# Side-chain swaps in a nanobody against a plant UspA domain

The site addressed here, on a UspA domain-containing protein from flowering plants (Mesangiospermae), posed a problem of mixed chemistry. Leucine, proline and valine side chains lay among polar residues and exposed backbone, so a binder had to cover nonpolar surface while satisfying the hydrogen-bonding groups beside it. All structures and binding changes below were computed, and none was measured.

Target sequence: MAAAPAQQKMMVAIDDSECSQYALEWALRNLAPGRLVLLTVQPYAPLGYIPAAAGSPLGPSVVSPELIRSVTEHQRQLAQALVDKAKAICADHGVDAETIIEVGEPKETICEAAEKLNVDLLILGSHSRGPIQRFFLGSVSNYCTHHAKCPVLVVKKKE

Starting nanobody (VHH): QVQLQESGGGLVQPGGSLRLSCTASESVDSTYTLGWYRQISGKERELVARIIVSVGKLDYSDSVKGRFTITRDNTKNTVYLQMNSLKRGDTAVYYCNALIAIGKIVQDIWGQGTQVTVSS

A model of the two together, with the target as the first chain:
Amino acid sequence: MAAAPAQQKMMVAIDDSECSQYALEWALRNLAPGRLVLLTVQPYAPLGYIPAAAGSPLGPSVVSPELIRSVTEHQRQLAQALVDKAKAICADHGVDAETIIEVGEPKETICEAAEKLNVDLLILGSHSRGPIQRFFLGSVSNYCTHHAKCPVLVVKKKE
Amino acid sequence: QVQLQESGGGLVQPGGSLRLSCTASESVDSTYTLGWYRQISGKERELVARIIVSVGKLDYSDSVKGRFTITRDNTKNTVYLQMNSLKRGDTAVYYCNALIAIGKIVQDIWGQGTQVTVSS
């Protein structure tokens, strides 16, 4: 019967990286969020992303509609599996997280979702492992610390 | 800039009690966690007790459960650590810690520490 907890909506942006999973687990252990949203962002249709099409002399714009639909559905299935895994991690900590899959440019879409949903704290993982990834503070985390309308917590895994 | 000031440390006999206080220098927009850590000489800083504000959860390290109590007085921007049944192994520098936001900036703020010595 302690004082009623403050109602804070927290959002964790999720991708398939170890650093995003670390950030999620850190937030569950250290912040015990009462209301949690898990967001992942699927990139736009992958015309320029498909390596075979990108390496073609004709470029990605010649990719067939059927191939585009197949790649898009595969990406959606991967996104769904990602949020399902993250939701299961939250359930292990007693948190029934809301899951959201958006389509767009990750850094802008994450900030826009946080604003649209009136998020009180945006939580991001940071790529601080390895020589190459050490200098990628993550274009997402760098962008969001400068552009989000709410506080942003960047969680770094110590090596 | 928010500063945390600890007080209440000192020398005490085994079995004795102390109450630590930590006061923030100014109001903050959001508080996520408040707590106490300690550094036993030659060891890394470790959690003693904290309040996870979102759900009002109190975390205690196993070594202090049942002996230490953390409480908060929001009207005075103060958090307390009541330490009972003190043991020689509780000798350490005790640090107040807060995870807070001022505007869009999330800060992990630490006090300068207060020495607690349990000795006969």
């Amino acid at each position: 019967m302690a004082a009623a907890p403050a109602q804070q909506k927290m959002m964790v942006a999720i991708d398939d990286s170890e650093c995003s999973q670390y950030a999620l687990e850190w937030a569950l252990r250290n912040l015990a969020p009462g209301r949690l949203v898990l967001l992942t962002v699927q990139p736009y249709a992958p015309l320029g992303y498909i390596p075979a099409a990108a390496g073609s002399p004709l470029g990605p714009s010649v990719v067939s509609p059927e191939l585009i639909r197949s790649v898009t559905e595969h990406q959606r299935q991967l996104a769904q599996a990602l949020v399902d895994k993250a939701k299961a991690i939250c359930a292990d900590h007693g948190v029934d997280a809301e899951t959201i899959i958006e389509v767009g440019e990750p850094k802008e879409t994450i900030c826009e979702a946080a604003e649209k949903l009136n998020v009180d704290l945006l939580i991001l993982g940071s790529h601080s492992r390895g020589p190459i990834q050490r200098f990628f503070l993550g274009s997402v985390s760098n962008y969001c610390t400068h552009h989000a309308k709410c506080p942003v917590l960047v969680v770094k895994k110590k090596e | 800039q928010v500063q945390l000031q600890e007080s209440g440390g000192g020398l005490v006999q085994p079995g004795g009690s102390l109450r630590l206080s930590c006061t923030a220098s100014e109001s903050v927009d959001s508080t996520y966690t408040l707590g106490w850590y300690r550094q036993i000489s030659g060891k890394e800083r470790e959690l003693v007790a904290r309040i996870i504000v979102s759900v009002g959860k109190l975390d205690y390290s196993d070594s202090v459960k049942g002996r230490f109590t953390i409480t908060r007085d929001n009207t005075k921007n103060t958090v307390y650590l009541q330490m009972n049944s003190l043991k020689r192994g509780d000798t350490a520098v005790y640090y107040c810690n807060a995870l807070i936001a001022i505007g869009k900036i999330v800060q992990d703020i630490w006090g300068q520490g207060t020495q607690v010595t349990v000795s006969s």

Residues are numbered sequentially along each chain, without an antibody numbering scheme. In the starting model, the binder's CDR1 lay against target Q8 and L121, CDR2 against the end of a target helix and the following loop (R29 to A32), and CDR3 against target A148 to P151. Each step made one swap in the best design so far.

## Step 1: S54Y

Binder S54, in CDR2, hydrogen-bonded to the backbone of target L31 and A32. In silico, the S54Y variant's affinity declined relative to the starting design. It could not be placed with confidence, perhaps because tyrosine holds its hydroxyl too far out to replace that of serine.

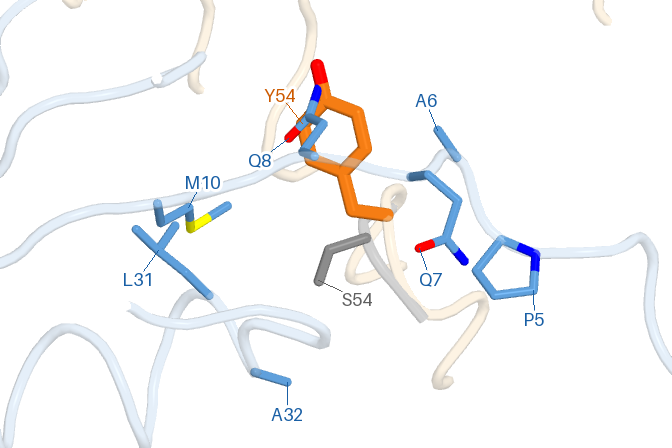
S54Y laid onto the earlier pose near target Q8, L31 and A32, with the old side chain gray, the new one orange and target residues blue. Dashes in these pictures mark polar contacts in a single prediction; the text follows the consensus of the predictions, so the two can differ.

## Step 2: I52W

Binder I52, also in CDR2, packed against target L31 and A32. The predicted effect of I52W on binding was detrimental. No reliable pose emerged, and the double ring may have been too large for this spot.

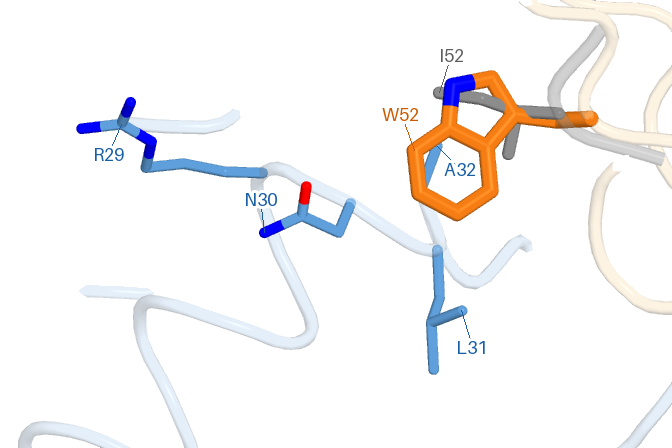
I52W overlaid on the earlier pose beside target R29 to A32.

## Step 3: L99K

Binder L99, in CDR3, only grazed target W26 and L31. In the model, L99K seemed to hurt binding. Its pose was uncertain, but a charge would probably be poorly accommodated beside two nonpolar side chains.

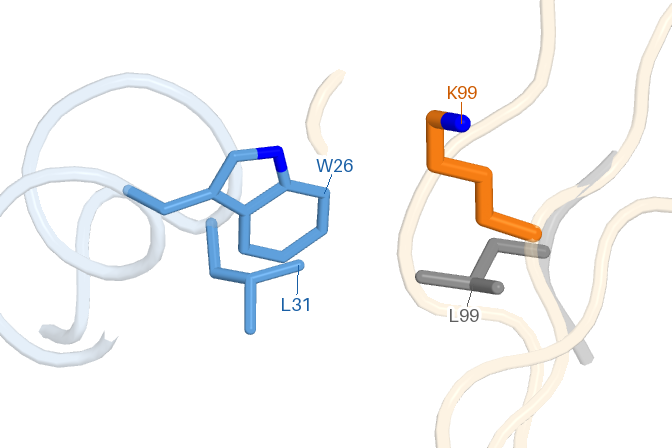
L99K set on the earlier pose near target W26 and L31.

## Step 4: Y32K

Binder Y32, in CDR1, rested on target Q8 and L121. The binder bearing Y32K was predicted to underperform the best design so far. No dependable complex was obtained, possibly because a flexible, charged chain could not replace a flat ring against leucine.

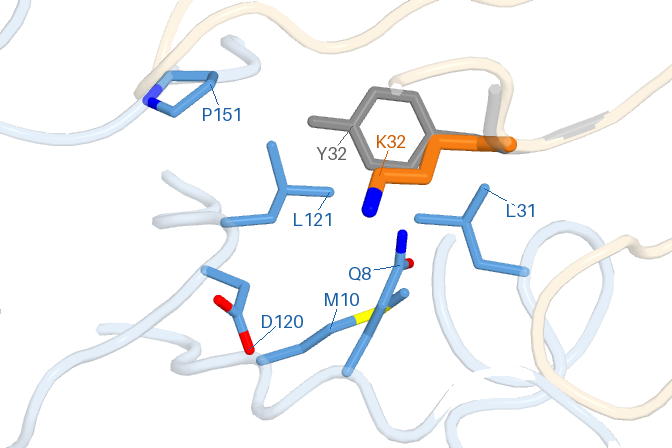
Y32K overlaid on the earlier pose near target Q8, D120 and L121.

## Step 5: Y32I

Y32I put a branched hydrocarbon in place of the same ring on target Q8 and L121. Its computed affinity fell below that of the best design so far. The pose was again unresolved, and the result suggested that nonpolar character alone was insufficient here.

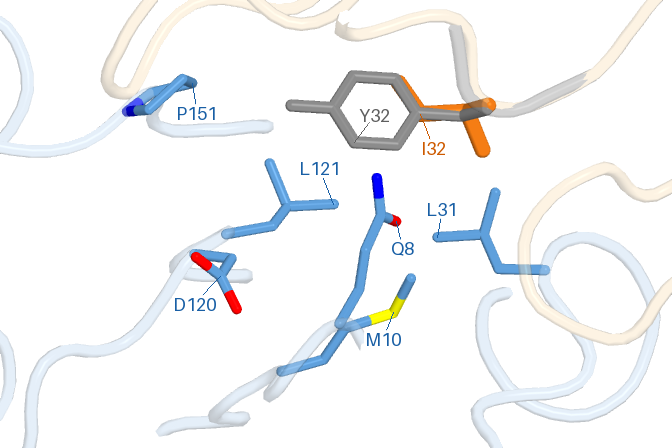
Y32I laid onto the earlier pose near target Q8, L31 and L121.

## Step 6: I52H

I52H replaced the isoleucine on target L31 and A32 with a small polar ring. The modelled effect on binding was neutral, and the swap was not kept. H52 retained both contacts and hydrogen-bonded to the A32 backbone, while binder I105 gained packing on target T145. Binder R50, however, lost its bond to the target R29 backbone and its packing on N30, so gains and losses may have cancelled.

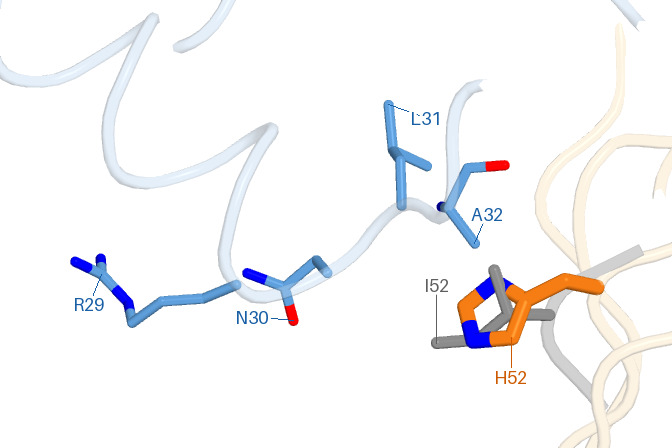
I52H beside target R29, N30, L31 and A32.

## Step 7: T33V

Binder T33, in CDR1, brushed target N30 and L31. T33V, which exchanges a hydroxyl for a methyl, seemed to help predicted binding and was carried forward. V33 touched the same residues just as lightly, and binder R50 lost its packing on N30, so the contacts did not explain the gain. A fully nonpolar side chain may have been easier to bury beside L31.

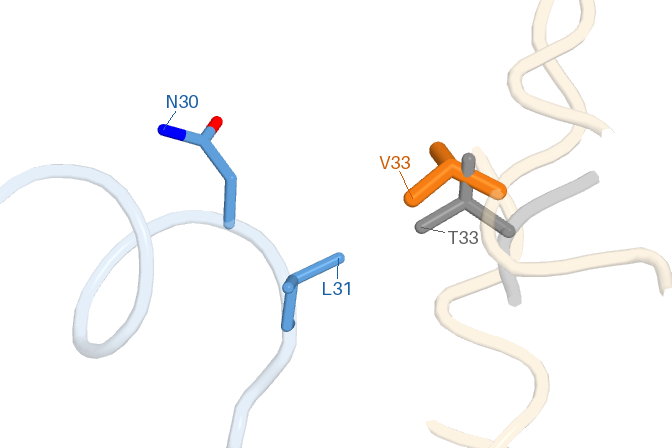
T33V next to target N30 and L31.

## Step 8: Y32L

In the T33V design, binder Y32 packed against target L121. The binder bearing Y32L was predicted to fall far short of that design. It had no trustworthy pose; like isoleucine, leucine probably lacked the reach and flat face of tyrosine.

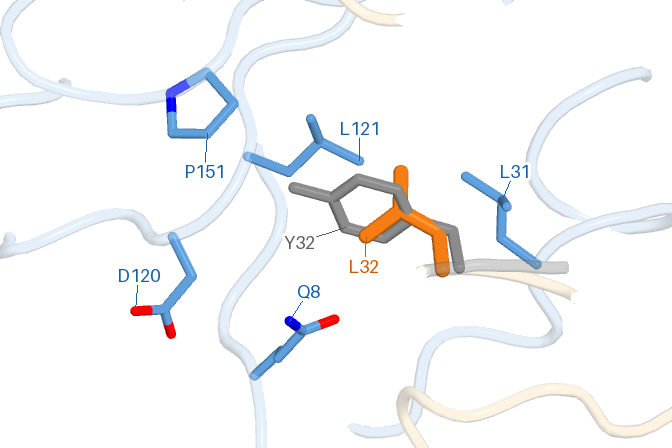
Y32L near target Q8, L31, D120 and L121.

## Step 9: L99F

Binder L99 now packed against target W26. In silico, the L99F variant's affinity dropped far below that of the best design so far. No clear binding mode was found. Together with L99K, this suggested a space suited to leucine's size and shape as well as its nonpolar character.

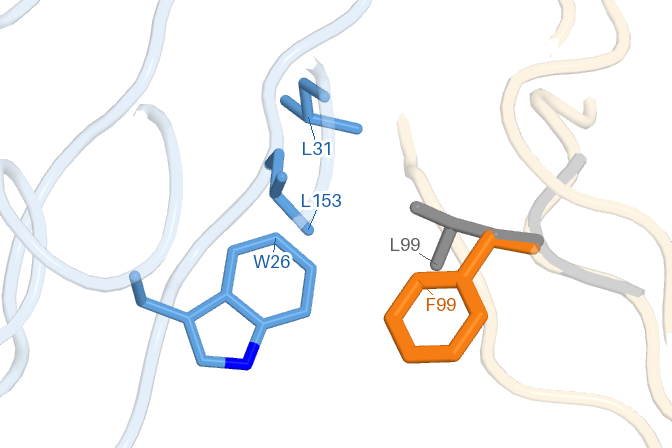
L99F overlaid on the earlier pose near target W26, L31 and L153.

## Step 10: Y32E

Y32E replaced the ring on target L121 with an acidic side chain. The predicted effect on binding was strongly detrimental, and the variant could not be positioned reliably. Glutamate would give up the ring's packing and might also be repelled by nearby target D120.

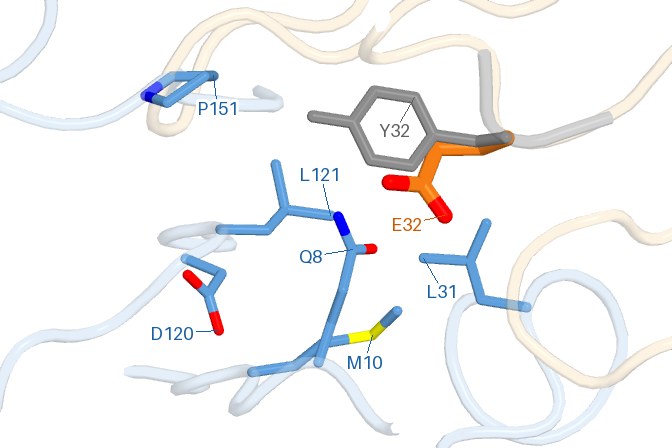
Y32E set on the earlier pose near target Q8, D120 and L121.

## Step 11: V106T

Binder V106, in CDR3, packed against target P151, V152 and L153 and shared a backbone-to-backbone hydrogen bond with V152. V106T seemed to hurt modelled binding severely. The pose became uncertain. Because threonine nearly matches valine in shape, the likely cost was a hydroxyl placed against nonpolar surface.

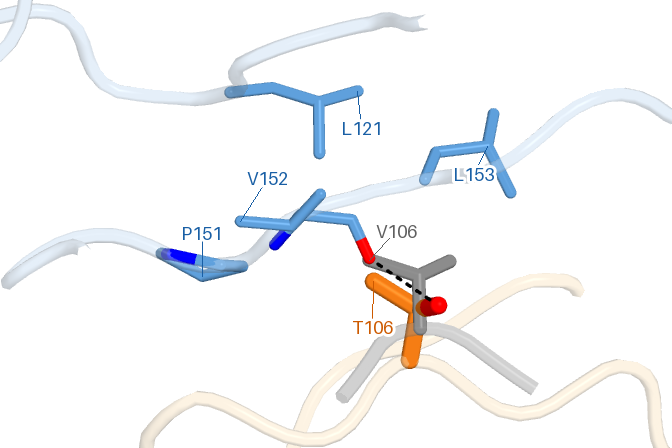
V106T beside target L121, P151, V152 and L153.

## Step 12: S54F

Binder S54 hydrogen-bonded to the target L31 backbone in the best design so far. The binder bearing S54F performed far worse in the prediction and yielded no credible pose. Phenylalanine cannot make that bond and, like tyrosine, probably crowded a close approach to the target backbone.

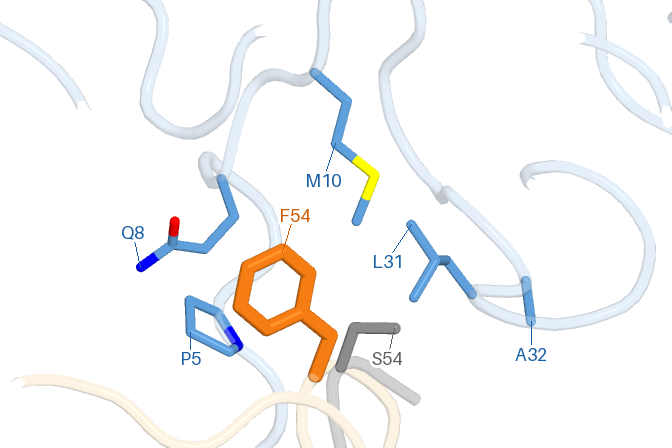
S54F near target Q8, M10, L31 and A32.

## Step 13: Y32W

Y32W enlarged the binder's aromatic side chain on target L121. Computed affinity declined steeply relative to the best design so far, and the placement was unreliable. Since aliphatic and charged replacements had also lost ground, the position appeared to need tyrosine's particular shape, and possibly its hydroxyl.

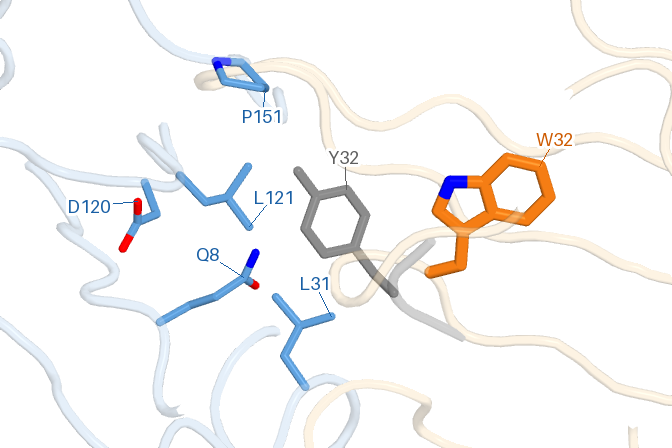
Y32W laid onto the earlier pose near target Q8, D120 and L121.

## Step 14: R50H

Binder R50, in CDR2, hydrogen-bonded to target N30 and to the backbone of R29. The effect of R50H on predicted binding was highly unfavorable. No convincing complex was produced, and histidine was probably too short to reach these partners at the end of the helix.

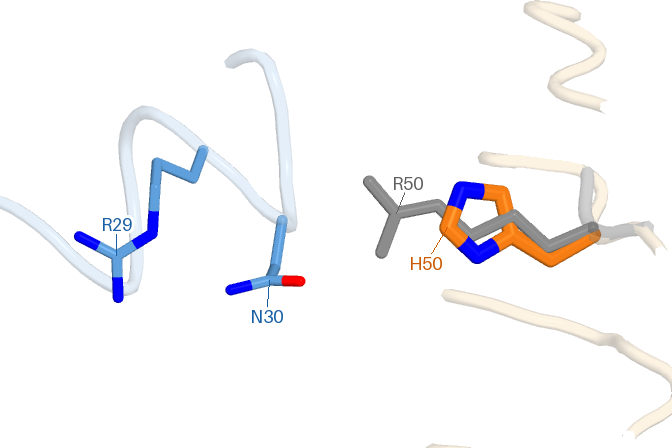
R50H overlaid on the earlier pose beside target R29 and N30.

## Step 15: V33A

Binder V33 made only light contact with target N30 and L31. In the model, V33A seemed to weaken binding greatly, and it left the pose undetermined. Such light contacts hardly explained so large a loss. The branched shape common to valine and threonine may have filled space or supported neighboring binder residues.

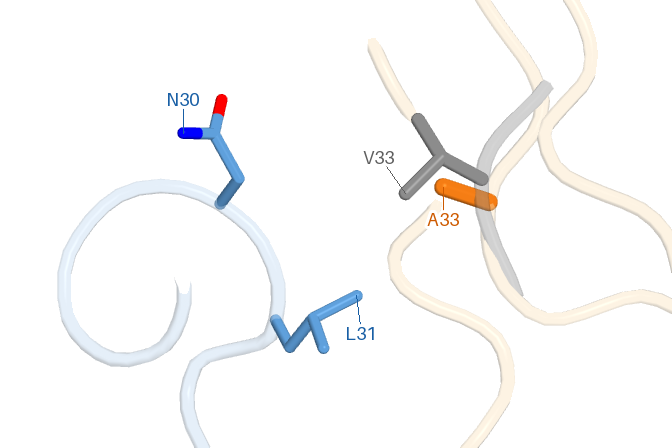
V33A next to target N30 and L31.

## Step 16: I52F

Binder I52 packed against target L31 in the T33V design. The binder bearing I52F was predicted to outperform that design, and the swap was kept. F52 spanned target N30, L31 and A32. A single nonpolar ring plausibly covered this stretch better than isoleucine or histidine, without the bulk of tryptophan.

Other contacts shifted too and may have contributed. The backbone of binder T31 gained a hydrogen bond to target Q8, while binder Y32 packed on Q8 and bonded to the target D120 backbone. Binder R50 lost its bond to the target R29 backbone, and binder K104 and V106 lost their backbone bonds to target V152.

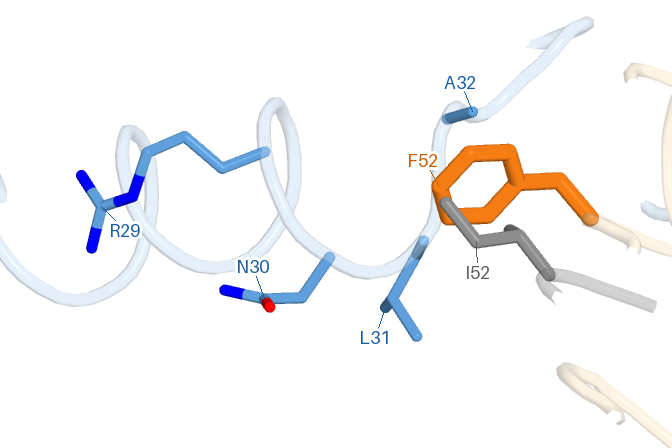
I52F beside target R29, N30, L31 and A32.

## Step 17: V55T

Binder V55, in CDR2, skimmed target Q7, A32, P33 and G34. In silico, the V55T variant's affinity improved over the best design so far, and the swap was retained. T55 hydrogen-bonded to the target A32 backbone, and binder S54 traded packing on target Q8 for P33. The hydroxyl probably suited exposed loop backbone better than the methyl it replaced.

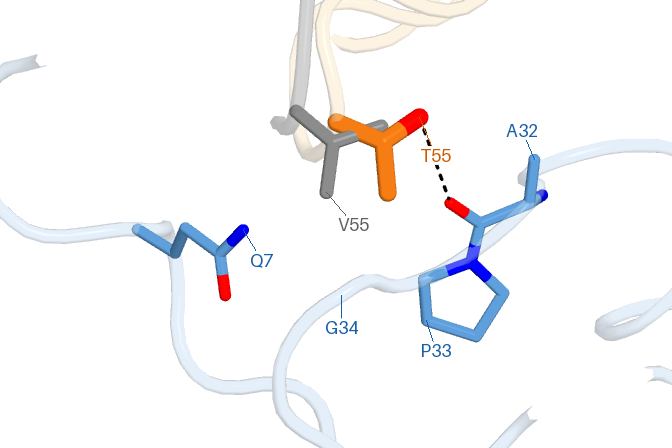
V55T near target Q7, A32, P33 and G34.

## The resulting design

The best design overall carried T33V, I52F and V55T. It was predicted to bind far better than the starting nanobody, and its interface was modelled with confidence.

Final sequence: QVQLQESGGGLVQPGGSLRLSCTASESVDSTYVLGWYRQISGKERELVARIFVSTGKLDYSDSVKGRFTITRDNTKNTVYLQMNSLKRGDTAVYYCNALIAIGKIVQDIWGQGTQVTVSS

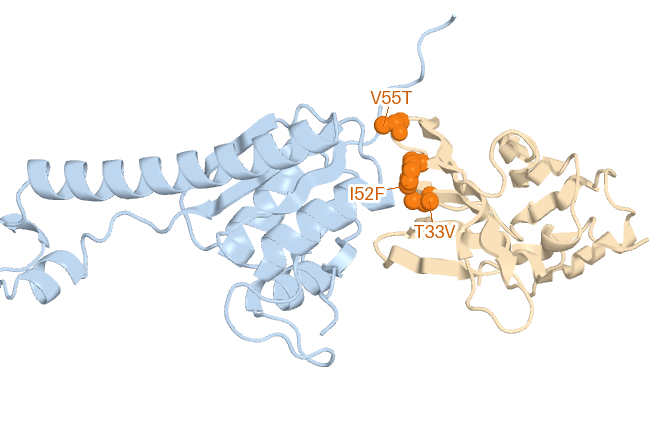
The whole final complex, with the target pale blue, the binder pale orange and the side chains that differ from the start as orange spheres.

## What this target wants from a binder

The predictions favored nonpolar side chains of closely matched size around target L31: valine at binder position 33, phenylalanine at 52 and leucine at 99. They favored tyrosine at 32, which in the final model packed on target Q8 and L121 and bonded to the D120 backbone, and valine at 106, against target P151. Binder A101 also packed on P151, and K104 contacted target A148 to C150, but neither was varied.

Along target N30 to G34, the predictions also favored hydrogen-bond donors of the appropriate length. Arginine at binder position 50 reached target N30, while the small hydroxyl side chains of binder S54 and T55 met the backbone of target G34 and A32, respectively. Exchanging valine for threonine thus helped predicted binding beside loop backbone at 55 but hurt it against nonpolar surface at 106.

The predictions argued against aromatic rings at 54, tryptophan at 52, lysine or phenylalanine at 99, shorter side chains at 33 or 50, and every tested replacement of Y32. These variants lacked reliable poses, so the structural reasons for avoiding them remain inferences.